# Mutations in a minibinder against a putative bacterial restriction endonuclease domain-containing protein

Target protein: MKSESTKKDKYTYKDYLSWTDDGRWQLIEGIAYDMSPSPSVQHQRVLRKLLVRFDLFLEGKQCEVFSAPFDVRLPEGDEKDEDVKTVVQPDILVVCDESKLDKRGCKGPPDLIVEIVSSSSASMDYIKKLNLYERHGVKEYWIVNPENKTAMIYRLNERKEYEAPEIHSDGDVIESKVLEGFFVNLREIFEE

Starting minibinder, 63 residues: MEEEFERAIERAFEQIEELALFLYRNGQWDPESRKALKELRRFLLRLYREYFRAERRRERRRR

This is the structural model for those sequences.
């Protein structure tokens, strides 16, 4: 049965802004994705520990860190803001170009994104977000999985393509190339 | 049909990442493996993009 052929046309940021219910949504190329599953305690602990470490490192520097809820609009060209069809809410983002920040969030790719995955979001994060962030030029993309205590780090090369990921597990130290001198011990992130 | 193709591609991407993790845990995540899986990922991404491009053309003709 072709149920998707009966679906509505694609949504825009204008539509997104009009949604006033309690649901949390992302738009990817005009398609709405439900973010309703509440994050686990594990998710929140990892998010907090990473966010604090980013924030302390960035004190007094040009880059700034933010955490969800926070809209990142990713236009495909020169369309007006209200016509943008991609709006994501990364768990953590770092923006080094202040001109991308406005009263509504970030317009254009952050320099670094961290997504903290759960079983309910794994497929979406691996496929659609990898493609999306690579195409839009997110320089460094961290996929952190508290359930199996791993982190995969994708980095853009000079051809604006992601290389094979660095894979790290509990006990490893992650180094950011975007934030020179920033290190994170995964053991500290995944434990108390 | 279209959902079956998209799901097949999504499963293939998931398998690539699972294989990468398996090779890492077994000490076999070496440069040759990295290169091979990167090229496979690029191929699947190309198929994925071509599928969506074709879908957009069909939708425009129905208007």

The site on the target spans a helix running from about Tyr126 to Arg135, strands that include Met152, Tyr154 and Ile167, and a loop around Glu161 to Pro165. The binder consists of two helices joined by a loop, and initially has no reliable placement on the target. All structures and binding changes described here are computed predictions, not experimental observations.

Each mutant is made from, and compared with, the working design, the best up to that point. Residues numbered above 63 belong to the target, and lower numbers refer to the binder unless stated otherwise.

## Helix 1 and the facing positions of helix 2

The L37I mutant is predicted to bind more avidly than the starting design and becomes the working design. The complex now adopts a defined arrangement, but Ile37, in helix 2, makes no consistent target contact, so its contacts do not explain the gain.

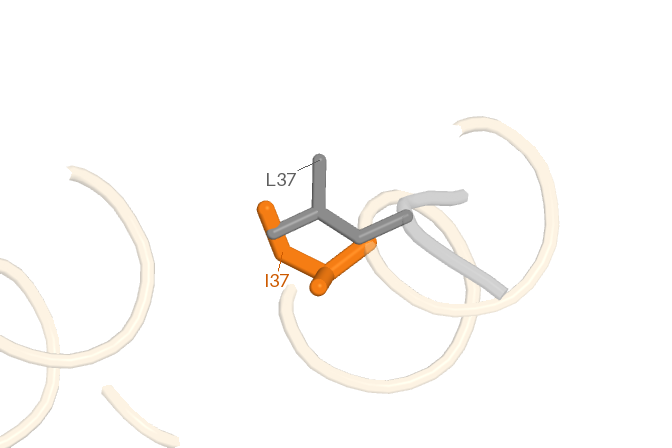
L37I, with the old side chain gray and the new one orange; target residues, blue in close-ups, are too distant to appear here. Each close-up shows one of several predicted models, with close polar atoms joined by dashes; a bond that most other predictions lack is treated as absent in the text.

Y24L+R25H appears highly detrimental to predicted binding. In helix 1, Tyr24 lies against target Ile167, His168 and Ser169 and hydrogen-bonds to Ser169 and Asp172, while Arg25 bonds to the Asn148 backbone. The mutant has no reliable placement, possibly because leucine lacks tyrosine's ring and hydroxyl.

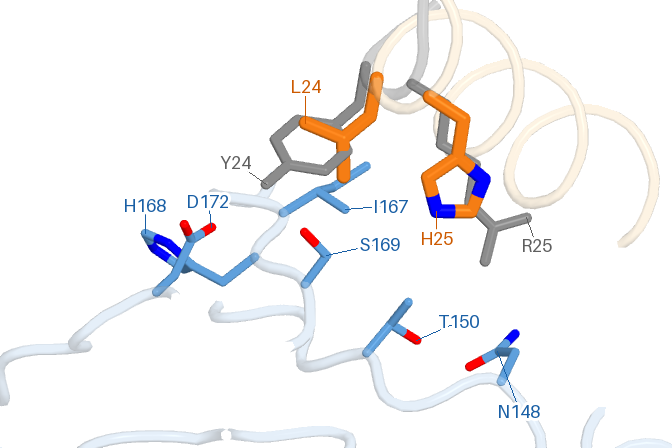
Y24L+R25H with target Asn148, Ile167, His168, Ser169 and Asp172.

E6R+E10V+Y24L is dropped, as it is expected to bind far worse. Besides Tyr24, it removes Glu6, which forms a salt bridge with target Lys128, and Glu10, which touches Met124. The binder again loses its placement, casting suspicion on the shared Y24L without isolating it.

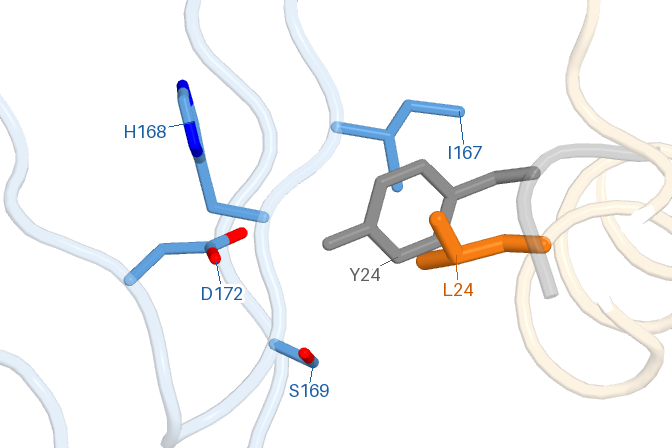
Y24L with target Ile167, His168, Ser169 and Asp172.

The E14Q form is modelled to grip the target more tightly and is carried forward. Neutral Gln14 only grazes target Ser123, against which Glu14 rested. Nearby, binder Glu17 exchanges a hydrogen bond to Tyr154 for contact with Met152, and binder Phe52 leaves target Glu29. These shifts offer no clear explanation.

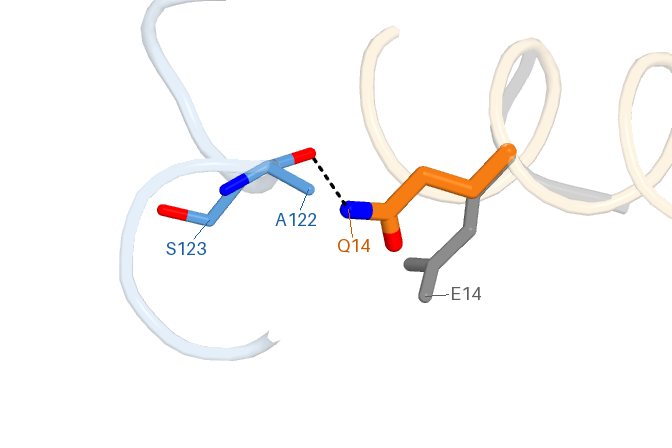
E14Q with target Ala122 and Ser123.

For F13M+A20T+K38E, the predicted consequence for complex formation is a loss. Met13 retains the contacts of Phe13 with target Tyr126 and Ile127, and Thr20 adds packing against Met152 and Ile167. In helix 2, however, Glu38 replaces a salt bridge to Glu163 with adjacent negative charges, a plausible source of the penalty.

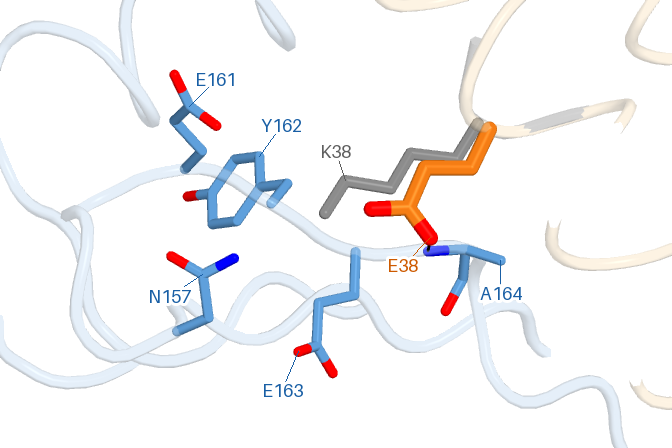
K38E with target Glu161, Tyr162, Glu163 and Ala164.

E10Q+F13Y+R42I greatly weakens predicted binding and leaves no well-defined complex. It removes the charges that pair Glu10 with target Lys128 and Arg42 with Glu134, and adds a hydroxyl to the ring lying against Tyr126 and Ile127. The three effects cannot be separated.

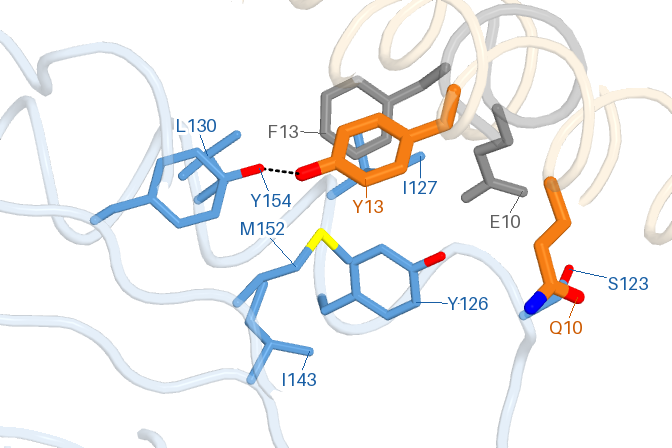
E10Q+F13Y with target Tyr126, Ile127, Leu130, Met152 and Tyr154.

## The target's strands and adjoining acidic loop

The W29Y+R41Q mutant is predicted to bind much more avidly than the working design, and both mutations are retained. In the binder's loop, Tyr29 preserves tryptophan's hydrogen bond to the target Pro165 backbone and its contact with Ile167. Gln41 hydrogen-bonds to Tyr154, which Arg41 merely lay against. Binder Glu17 also regains its bond to Tyr154, and Ile37 replaces Arg34 against Ala164. The shorter amide may fit better here, although either mutation could be responsible.

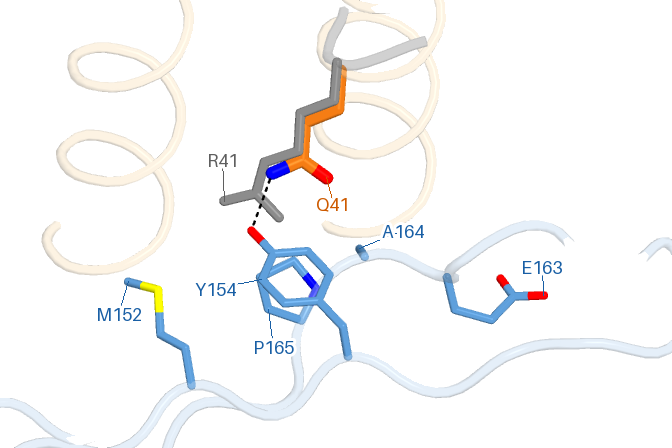
R41Q with target Met152, Tyr154, Ala164 and Pro165.

R42V appears severely detrimental to computed binding. Arg42 pairs with target Glu134 and lies along Glu161, whereas valine reaches neither. The Ile37 contact with Ala164 and the Tyr48 hydrogen bond to Lys128 also disappear. A short, uncharged side chain with low helix propensity probably suits this acidic patch poorly.

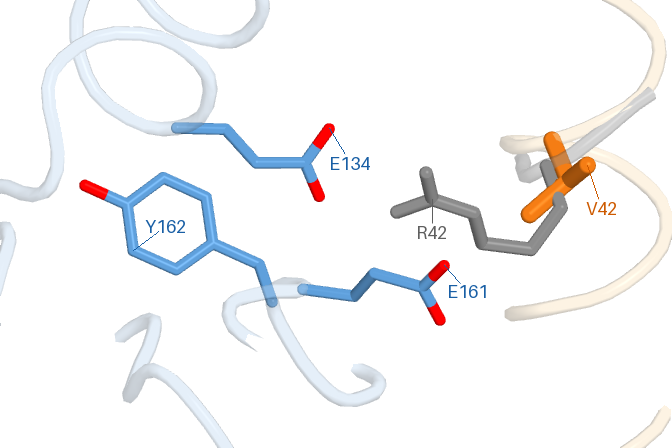
R42V with target Glu134, Glu161 and Tyr162.

E17L+S33G is kept, as it is expected to bind better. Leu17 gives up the hydrogen bond to target Tyr154 but sits against both Tyr126 and Met152, a surface that plausibly prefers hydrocarbon to a carboxylate. Binder Ile9 now meets Ile127 and Glu10 engages Tyr126, although Tyr48 loses its bond to Lys128. Position 33 has no lasting target contact before or after.

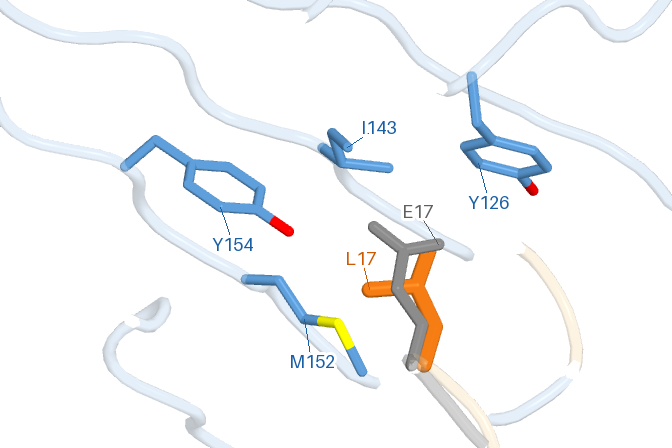
E17L with target Tyr126, Ile143, Met152 and Tyr154.

The K38Y+F52L+E55R form is modelled to hold the target more tightly and becomes the working design. Tyr38 trades lysine's salt bridge with target Glu163 for a hydrogen bond to Glu161, while still resting on Glu163. Leu52 only brushes target Glu29 and Asn131, and Arg55 approaches the like charge of target Lys10. Binder Glu10 gains a salt bridge and backbone hydrogen bond with Lys128, so some of the benefit may be indirect.

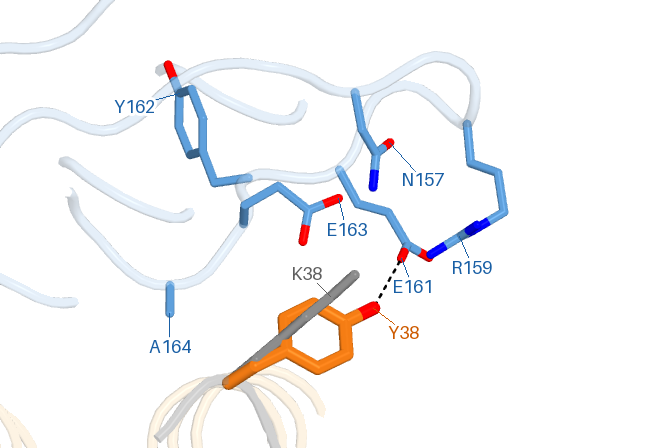
K38Y with target Arg159, Glu161, Glu163 and Ala164.

## Along the target helix

The E10I+N26S mutant is predicted to bind about as well as the working design and is not adopted. Glu10 hydrogen-bonds to the backbone of target Tyr126, Ile127 and Lys128 and pairs with the Lys128 charge, whereas Ile10 only contacts Asp125. Position 26 stays off the interface. The glutamate's network may be less valuable than it looks, or new Tyr24 contacts with His168 and Ser169 may compensate.

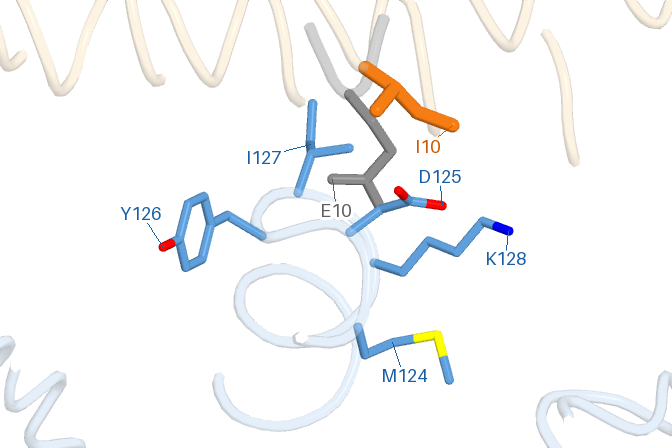
E10I with target Met124 through Lys128.

R34K+R42K appears inconsequential for predicted binding, and the working design stands. Either residue at position 34 only grazes target Ala164. Lys42 loses arginine's salt bridges to Glu134 and Glu161 with no evident net cost. Set against R42V, this suggests that positive charge or helix compatibility matters more than fixed ion pairs.

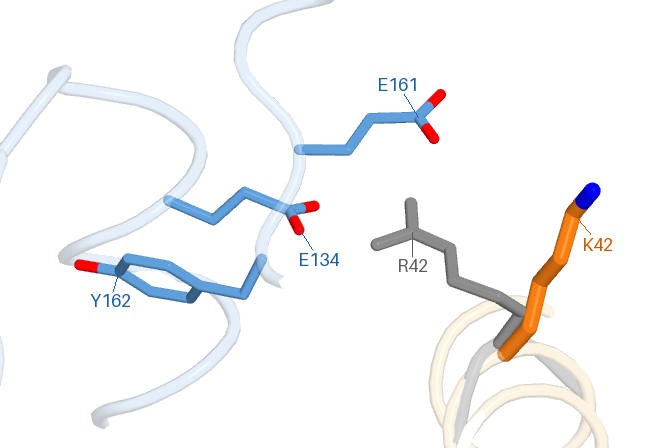
R42K with target Glu134, Glu161 and Tyr162.

E10R+L45F is discarded, being expected to bind worse. Arg10 retains only contact with target Asp125 and reverses the charge that complemented Lys128. Phe45 keeps leucine's packing against Ile127 and Leu130 but touches Glu134 instead of Asn131. Because the Ile10 mutant tolerates losing the same glutamate network, charge reversal or the bulkier ring is the likelier cause.

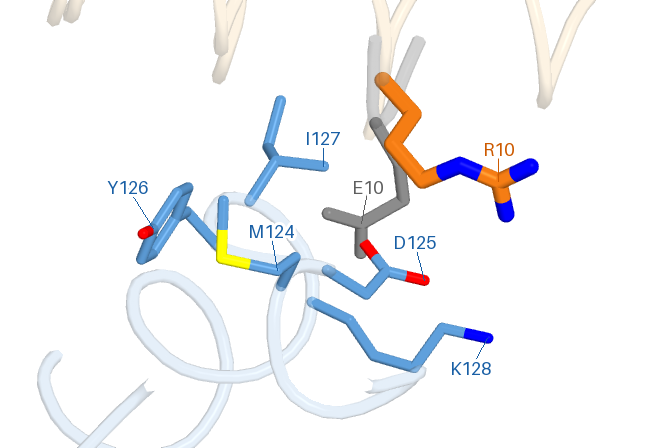
E10R with target Met124 through Lys128.

The E10Y+Y29I+R55W form is modelled to grip far less tightly, with no dependable bound arrangement. It replaces both Glu10 at the start of the target helix and Tyr29 beside Pro165 and Ile167. Any relief from removing the Arg55 charge near target Lys10 is evidently outweighed.

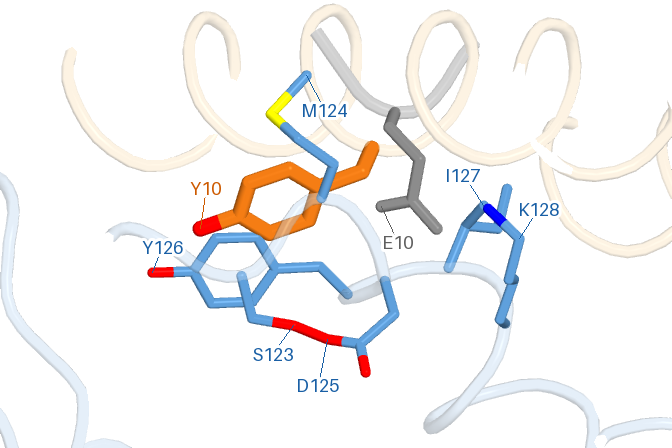
E10Y superimposed on the working design's pose, with target Ser123 through Lys128.

For R25Y+R49L, the computed effect on complex formation is a loss. Tyr25, like arginine, makes only glancing contacts around target Asn148 and Thr150. Leu49 forfeits a hydrogen bond to Asn131 and a salt bridge to Glu134, and binder Glu10 loses its bonds to Lys128. The missing polar contacts may account for the decline.

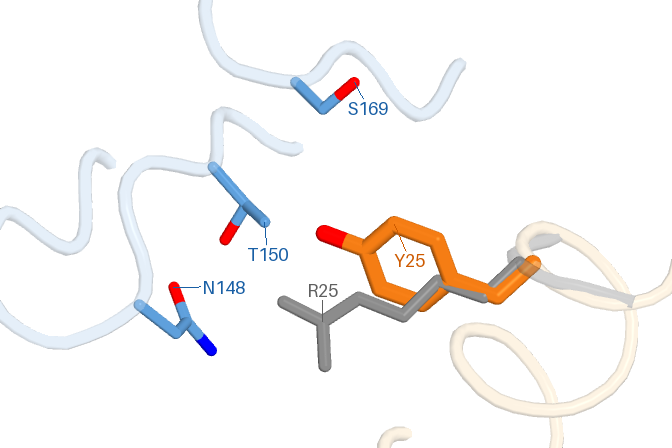
R25Y with target Asn148, Thr150 and Ser169.

A20I+L44F+Y48V sharply weakens predicted binding, and the binder no longer docks reliably. Ala20 and Leu44 only skim target Ile167 and Ile127, respectively, while Tyr48 covers Ile127, Lys128 and Asn131. Crowding by the two larger side chains or loss of that broad aromatic contact could be responsible.

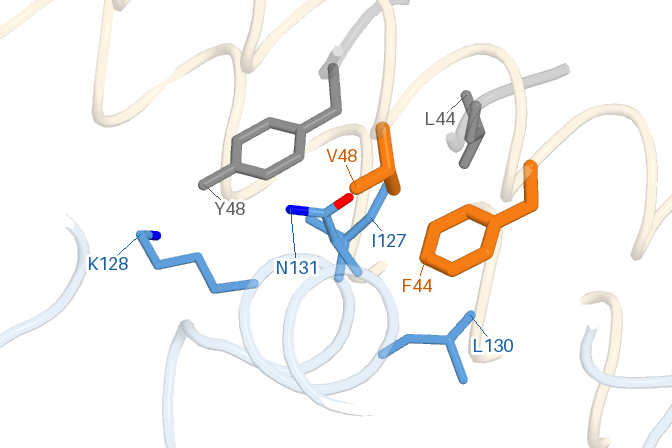
L44F+Y48V superimposed on the working design's pose, with target Ile127, Lys128, Leu130 and Asn131.

## The binder's connecting loop

The Y29I+Q41V mutant is predicted to bind far less avidly than the working design and has no settled placement. Tyr29 hydrogen-bonds to the target Pro165 backbone, and Gln41 to Tyr154. Their branched, nonpolar replacements offer no side-chain hydrogen bonds, which probably contributes.

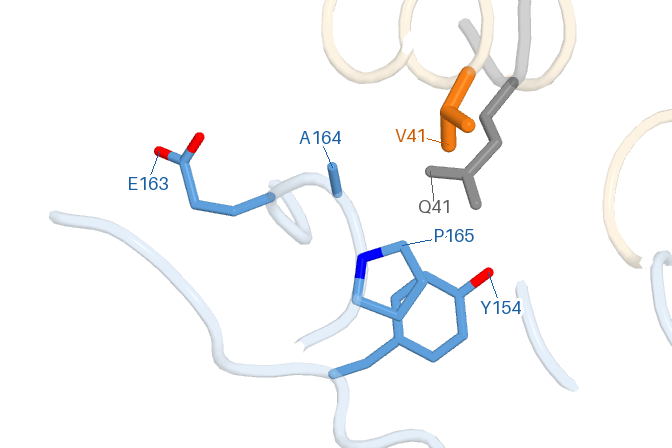
Q41V superimposed on the working design's pose, with target Tyr154, Glu163, Ala164 and Pro165.

Y29V appears strongly detrimental to modelled binding. Valine loses both the bond to target Pro165 and the packing against Ile167, and binder Tyr24 loses its hydrogen bond to Ser169. This single mutation suggests that the loop needs the reach of a hydrogen-bonding aromatic residue, consistent with the tolerance of tryptophan and with both Ile29 mutants.

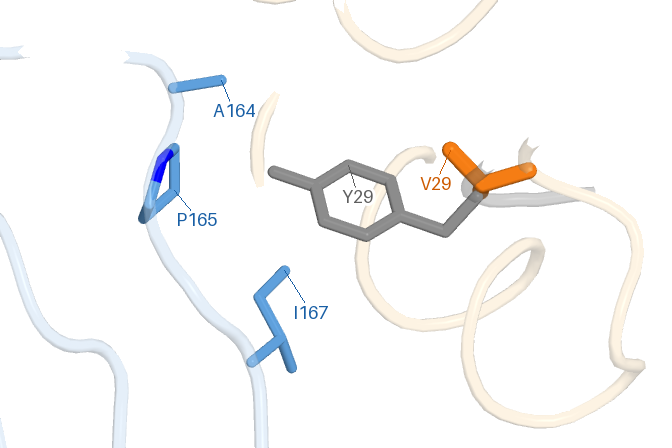
Y29V with target Ala164, Pro165 and Ile167.

## The whole interface

The best design carries E14Q+E17L+W29Y+S33G+L37I+K38Y+R41Q+F52L+E55R. It has a confidently modelled interface and is predicted to bind far better than the starting design.

Final sequence: MEEEFERAIERAFQQILELALFLYRNGQYDPEGRKAIYELQRFLLRLYREYLRARRRRERRRR

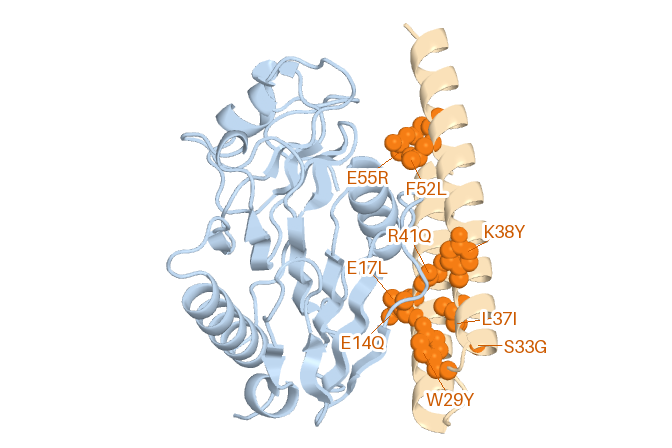
The final complex, with the target pale blue, the binder pale orange and side chains that differ from the start as orange spheres.

The predictions favor a nonpolar center, with binder Phe13, Leu17, Leu45 and Tyr48 covering target Tyr126, Ile127, Leu130 and Met152. Hydrogen-bonding side chains flank it: Tyr24 at Ser169 and Asp172, Tyr29 at Pro165, Tyr38 at Glu161 and Gln41 at Tyr154. Long basic residues at positions 42 and 49 suit target Glu134, while Glu6 and Glu10 complement Lys128, although position 10 can accommodate isoleucine.

The clearest choices to avoid are valine at position 29 or 42, each highly unfavorable alone. Less directly, the combined mutants argue against replacing Tyr24 or Tyr48 with aliphatic residues, removing the charge at position 49, or placing an acid at 38 or arginine at 10.